How does a protein grip a surface where greasy and charged side chains sit side by side? Covering a leucine or isoleucine is usually rewarding, but covering an aspartate or glutamate takes away its water, and something has to make up the loss. Our target, a bacterial GTPase or possibly one domain of it, poses that problem.

Here is the target's sequence: MSLRESLKTIIQSVDGSLAAIIMAYDGIPIDEVTVEQSEFDMQLLSVEYATVLKEIKRAVDVIKMGDLEEVSISTSRTCVVVRILNDDLFTALIMSRDGNIGKGRYLLKLKSFEMLRELS

And here is the starting binder, a nanobody numbered sequentially along its chain: QVQLQESGGGLVQAGGSLRLSCAVSGSSFRILNSDWYRQAPGKQRELVASLLLGGNTKYADSVKGRFTITRDNAKNTVYLQMNSLKPEDTAVYYCHAIVIFLDEGNRVKYYWGQGTQVTVSS

The predicted pose of the binder on its target:
């Protein structure tokens, strides 16, 4: 299954999904699928959150209590779940606030193994 | 180690066309993302076009409909076809790539070319 097909599957399976993105920590997308008619600036959101994620990863590495695996960021309007793929890449699922975050977290974890293998 | 080498820049009259090439060389790598940036004198470097791994493209509003990014995977070469050129397109154009190294534990690295000058005269 291609990376794009994995992203499409996540979007189609998780209610409230707005975008699914594979990204480098610079905020540069590797691949993405977005829902049409989104009123949010997904590129700006991705860049700003990648900056925050980089700092979280640095702190986790310094603390030495295991590797960062997952981050979620919820606002009054959106919820973003981030799943780490490796030291350089992560996957983000952006949802409306009332999206099914639990299913999103589960499916991102499941699909992350497939996506990392596709990159090999 | 990956190296990016741009070519195809030069002087062209307004309304003309140029095709930039960016040859990506090295061993045991795959290109994940390919971009063209540009920088005009006194301005910040800006994204012009991006080609994602799955084939999606993104363009700056100022070049939509005039520029096309493509990639020849067999040659590991990224192209920017620039049509209907305007004096405002005058800049140094930079190739940028994100690659993954298949024999180094799937490490991801970023590379810039040295840039190629495009000058559009009126």
């Amino acid at each position: 299954m291609s990376l794009r097909e994995s992203l499409k599957t996540i979007i189609q399976s998780v209610d409230g999904s707005l975008a699914a993105i594979i990204m480098a920590y610079d905020g540069i997308p590797i691949d993405e699928v977005t829902v049409e008619q989104s009123e949010f600036d997904m590129q700006l959101l991705s860049v700003e959150y990648a900056t925050v994620l980089k700092e979280i990863k640095r702190a986790v590495d310094v603390i030495k209590m295991g590797d960062l695996e997952e981050v979620s960021i919820s606002t009054s309007r959106t919820c973003v779940v981030v799943r780490i793929l490796n030291d350089d890449l992560f996957t983000a699922l952006i949802m409306s606030r009332d999206g099914n975050i639990g299913k999103g977290r589960y499916l991102l974890k499941l699909k992350s193994f497939e996506m990392l293998r596709e990159l090999s | 180690q990956v190296q990016l080498q741009e070519s195809g820049g030069g002087l062209v009259q307004a309304g003309g066309s140029l095709r930039l090439s960016c040859a990506v060389s090295g061993s045991s790598f795959r290109i994940l993302n390919s971009d063209w940036y540009r920088q005009a004198p006194g301005k910040q470097r800006e994204l012009v076009a991006s080609l994602l791994l799955g084939g999606n493209t993104k363009y700056a509003d100022s070049v939509k409909g005039r520029f096309t990014i493509t990639r020849d995977n067999a040659k590991n070469t990224v192209y920017l076809q620039m049509n209907s050129l305007k004096p405002e397109d005058t800049a140094v154009y930079y190739c940028h790539a994100i690659v993954i190294f298949l024999d180094e534990g799937n490490r991801v690295k970023y590379y810039w070319g040295q840039g190629t000058q495009v000058t559009v005269s009126s």

Every structure and outcome here is computed, with the effect of each substitution judged from how a predictive model scores the interface. We compare each mutant with the baseline, the best design so far.

We begin with R30V, in the binder's CDR1 loop. The starting design has no reliable pose, so we cannot say what the arginine touches. The mutant is inferior by the score. Its placement is just as uncertain, leaving no contacts to explain the result, and we keep R30.

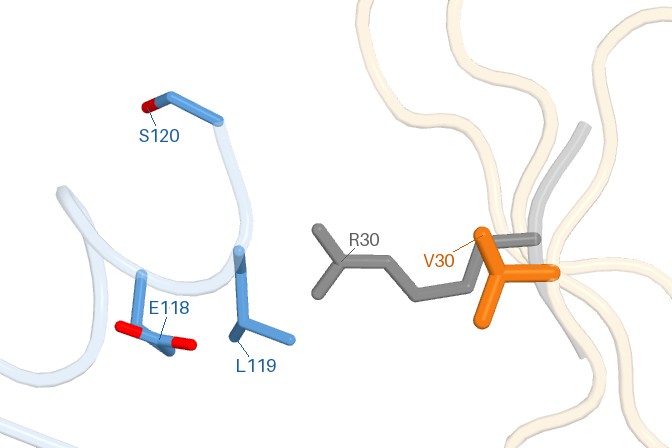
R30V beside the target's E118, L119 and S120, with the old side chain in gray, the new one in orange and target residues in blue. Dashes in these pictures mark polar contacts in a single prediction; a bond that most other predictions lack is treated as absent in the text.

Next comes N106L in CDR3, again with no known contacts for the old residue. The predicted effect is positive, and this becomes the baseline. A pose now emerges, in which the backbone of L106 hydrogen-bonds to the target's N86 and the leucine rests against the target's S120. Plausibly, a larger, nonpolar side chain helps seat the loop.

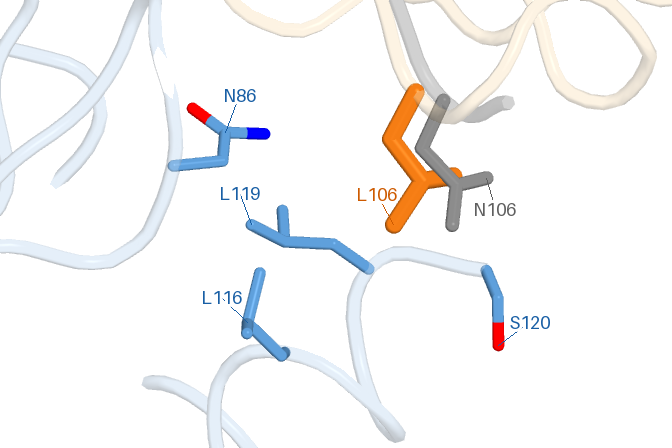
N106L with the target's N86, L116, L119 and S120.

Now take R30K together with R107W. The binder's R30 hydrogen-bonds to the backbone of the target's E118, while R107, in CDR3, forms a salt bridge with the target's D88. This mutant is predicted to bind far more weakly, and we discard it. The pose becomes unreliable. Tryptophan cannot replace a salt bridge, and lysine has fewer hydrogen-bond donors than arginine, but we cannot divide the blame.

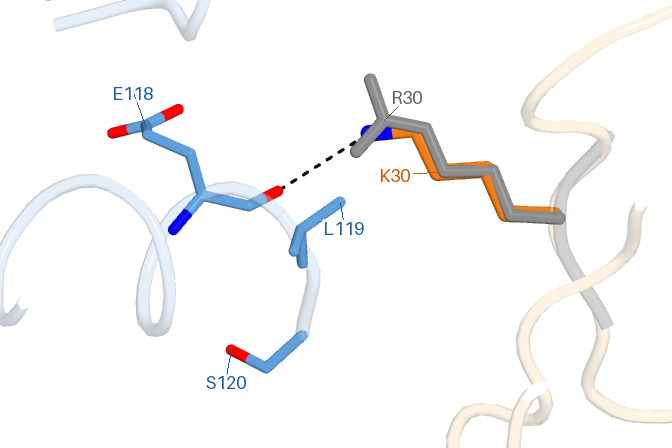
R30K, one of the paired substitutions, near the target's E118, L119 and S120.

What about L106K, replacing the leucine that contacts the target's N86 and S120? The score is essentially unchanged, so leucine stays. Lysine still lies against S120, though the backbone bond to N86 is gone. Its long hydrocarbon stem may stand in for leucine.

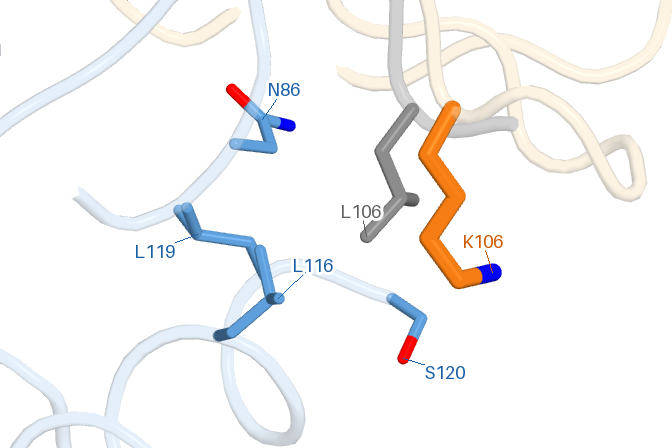
L106K with the target's N86, L116, L119 and S120.

Two positions along, we have V108N. This valine nestles against the target's D88 and L89, and its backbone hydrogen-bonds to D88. The substitution is predicted to weaken binding greatly, and valine remains. No dependable pose survives, perhaps because a polar amide is a poor partner for the hydrocarbon of L89.

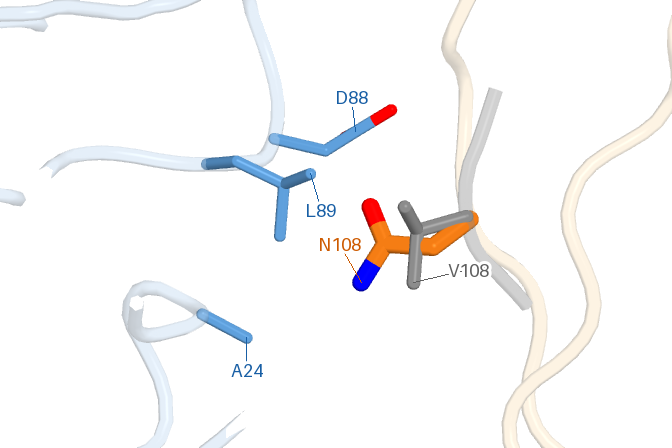
V108N near the target's A24, D88 and L89.

Let's move to CDR2 and L53I. The leucine touches the target's L3 and I30, and shares a backbone-to-backbone hydrogen bond with I30. The predicted effect is negative, so the baseline stands. The model can no longer place the binder with confidence. Since these residues are isomers, shape is the likely issue: isoleucine branches right beside the backbone, where it may crowd that bond.

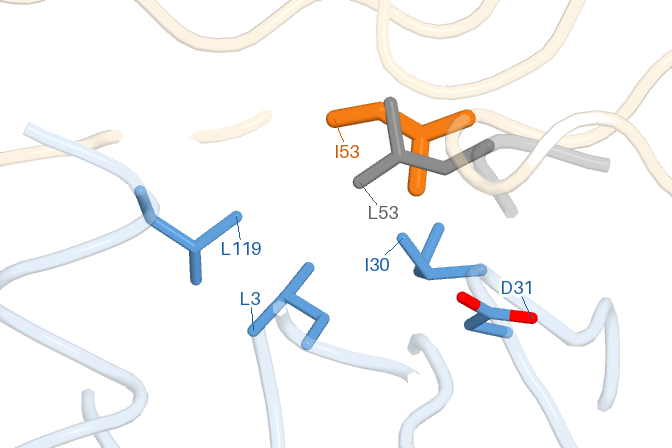
L53I among the target's L3, I30, D31 and L119.

In the same loop, N56Y replaces an asparagine that hydrogen-bonds to the target's R4 and to the backbone of the target's E32. The mutant is predicted to bind more weakly and is set aside. Here too the pose is uncertain. A bulky ring probably cannot reproduce what a compact amide does as both donor and acceptor.

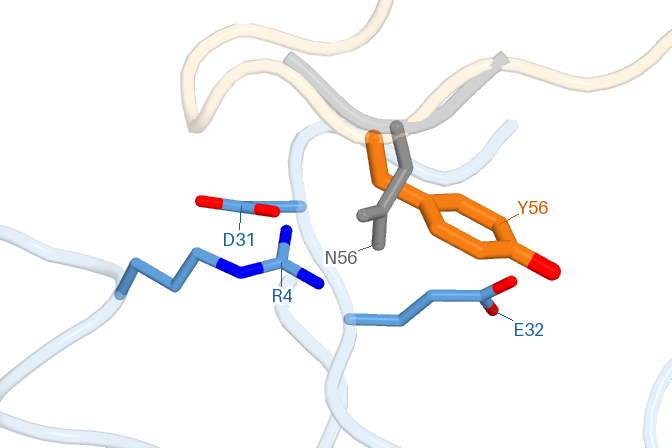
N56Y beside the target's R4, D31 and E32.

Back in CDR3, L102T is paired with V108H. L102 leans on the target's S120, and V108 on the target's D88 and L89. By the score, the pair is far inferior, and neither is kept. There is no trustworthy pose to inspect. A second polar replacement for V108 fits the idea that this spot needs hydrocarbon, although the threonine may also contribute.

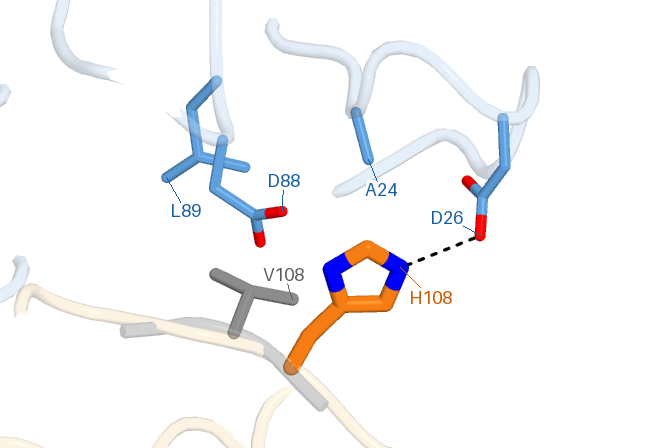
V108H, one of the paired substitutions, near the target's A24, D26, D88 and L89.

Then there is K58N in CDR2, where the lysine has no persistent contact with the target. Predicted binding stays about level, and we retain lysine. Asparagine finds no lasting partner either, which probably explains the indifference.

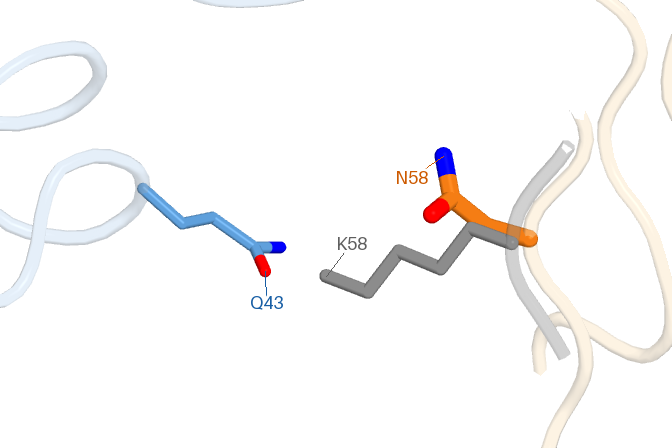
K58N with the target's Q43.

We return to CDR1 for N33R. The asparagine hydrogen-bonds to the backbone of the target's P29. This mutant is predicted to bind far more tightly, and we adopt it. Arginine keeps that bond and also lies against the target's I28, while the binder's L52 loses touch with the target's P29 and E32. The likely advantage is that one long side chain offers both a nonpolar stem and a hydrogen-bonding tip.

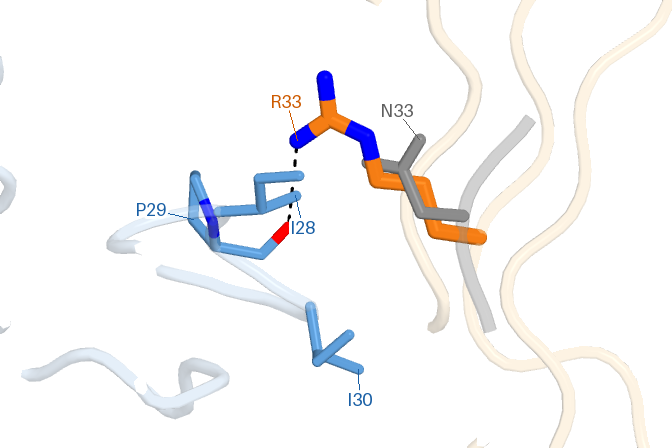
N33R beside the target's I28, P29 and I30.

On this baseline, L106N restores the original asparagine. The leucine now touches the target's L116 as well as S120, with its backbone bonded to N86. The reversion is inferior by the score, so we leave it behind. Asparagine preserves the N86 bond but loses both packing contacts, while the binder's L52 regains the target's E32. The backbone bond alone seems insufficient.

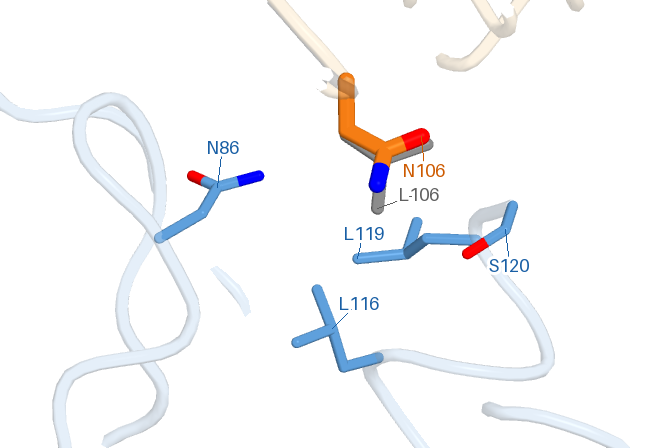
L106N with the target's N86, L116, L119 and S120.

L106I replaces the same leucine, with the same partners. It is predicted to weaken binding, and leucine stays. Isoleucine still touches the target's L116 and S120 but loses the N86 bond. Elsewhere, the binder's R33 trades its P29 bond for one to the target's I28 backbone and a salt bridge with D26. The binder's L52 gains the target's P29, while L53 and I98 lose the target's L3 and I28, respectively. Lysine also lacked the N86 bond, without penalty, so I suspect that branching beside the backbone shifts the fit.

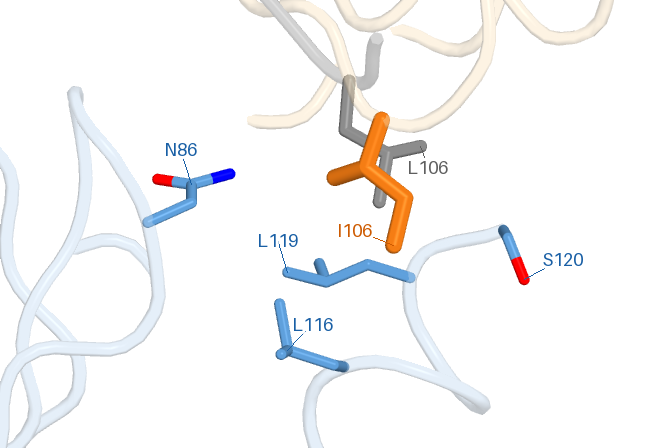
L106I with the target's N86, L116, L119 and S120.

Next door, R107N replaces an arginine now forming salt bridges with the target's D87 and D88. The predicted effect is negative, and R107 is retained. Asparagine only grazes D88, presumably lacking both the reach and the charge for this acidic pair.

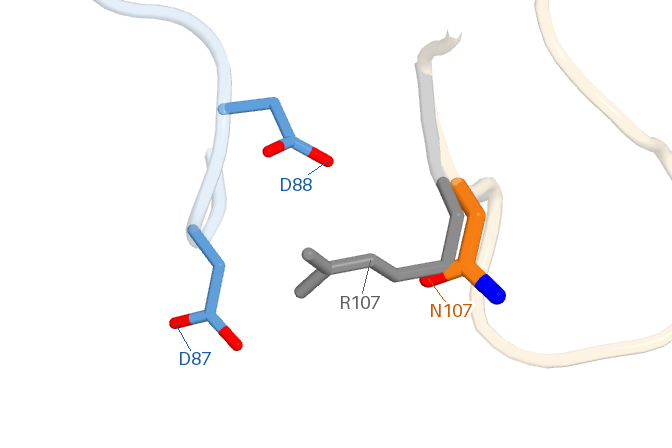
R107N near the target's D87 and D88.

Consider L52T in CDR2, where leucine sits against the target's I30 and D31. This mutant is predicted to bind much more weakly and is dropped. Threonine keeps both contacts and even adds a hydrogen bond to D31. But the neighboring binder residue, L53, loses its packing on the target's L3 and I30, along with its backbone bond. The new hydrogen bond apparently cannot repay that disruption.

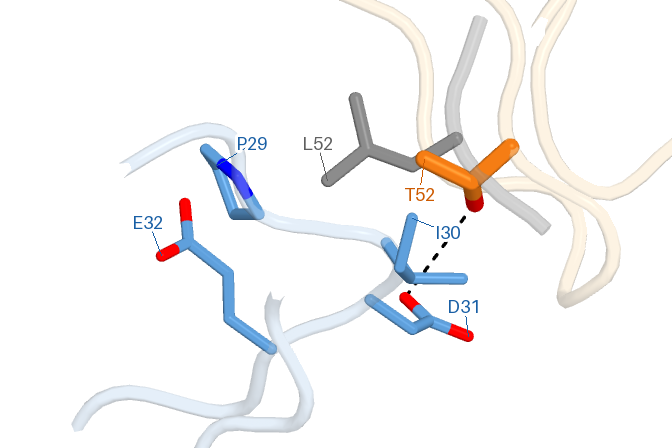
L52T with the target's P29, I30, D31 and E32.

Now we combine L53Y and L102P. L53 contacts the target's L3 and I30, including the backbone bond, and L102 contacts the target's S120. The double mutant is superior by the score and becomes the baseline. Tyrosine keeps leucine's interactions, adds contact with the target's D31, and hydrogen-bonds to the target's E118. Proline stays against S120. The binder's L52 picks up the target's E32, although L106 leaves L116 and S120, and the binder's Y110 loses a hydrogen bond to the target's D26. Tyrosine's reach may help, as may proline's stiffening of CDR3, but neither is tested alone.

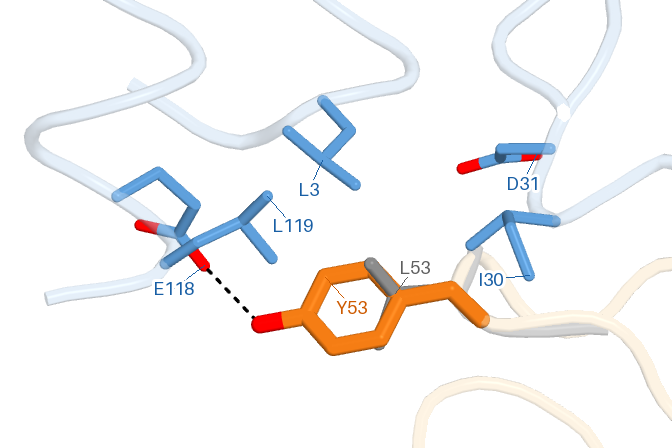
L53Y, one of the paired substitutions, among the target's L3, I30, D31, E118 and L119.

Y53F comes with I100M in CDR3. The tyrosine touches the target's L3, I30 and D31 and hydrogen-bonds to I30 and E118, while I100 rests on the target's L119. Together they are predicted to weaken binding, so the baseline holds. Phenylalanine keeps L3 and I30, backbone bond included, and touches E118 and L119, but loses D31 and the E118 bond. Methionine touches L119 and S120. The binder's L32, L106 and Y110 gain contacts, whereas R30 and N56 lose their bonds to the target's backbone and L52 loses the target's E32. The missing hydroxyl is a reasonable suspect, though methionine could equally be responsible.

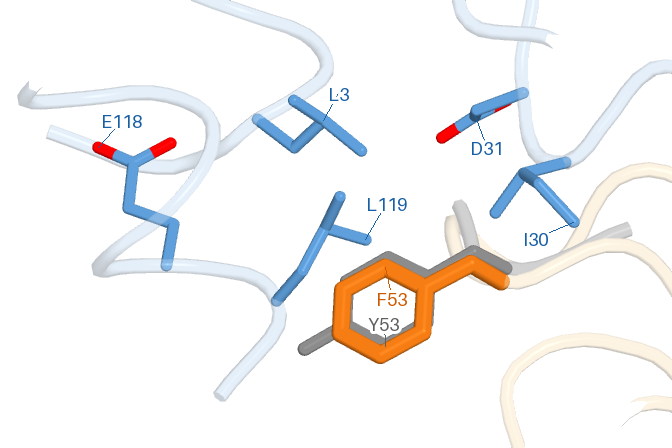
Y53F, one of the paired substitutions, among the target's L3, I30, D31, E118 and L119.

The best design overall therefore carries N33R, L53Y, L102P and N106L. It is far superior to the start by the score, with a confidently predicted interface.

Its sequence is: QVQLQESGGGLVQAGGSLRLSCAVSGSSFRILRSDWYRQAPGKQRELVASLLYGGNTKYADSVKGRFTITRDNAKNTVYLQMNSLKPEDTAVYYCHAIVIFPDEGLRVKYYWGQGTQVTVSS

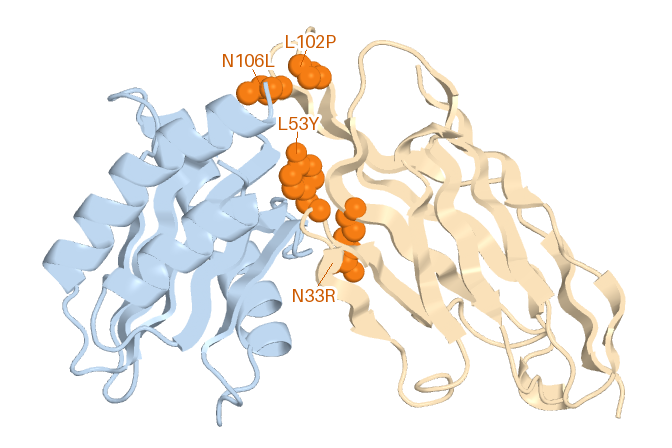
The final complex, with the target in pale blue, the binder in pale orange and side chains that differ from the start as orange spheres.

So what does this target want? The predictions favor covering its I28 and I30 region with substantial hydrocarbon, supplied by the binder's L32, L52, Y53, I98 and the stem of R33. They favor a compact nonpolar residue at binder position 108, against the target's L89, and a long side chain unbranched near the backbone at 106, beside the target's terminal residues. Around these sit polar partners: R33 for the target's P29 backbone, R107 for its D87 and D88, N56 for its R4 and E32 backbone, and probably R30 and the Y53 hydroxyl for its E118. The binder's K58 ends up paired with the target's E32, but its value there is untested. The predictions argue against polar replacements at 52 and 108, isoleucine at 53 or 106, a bulky ring at 56, and giving up the positive charge at 107.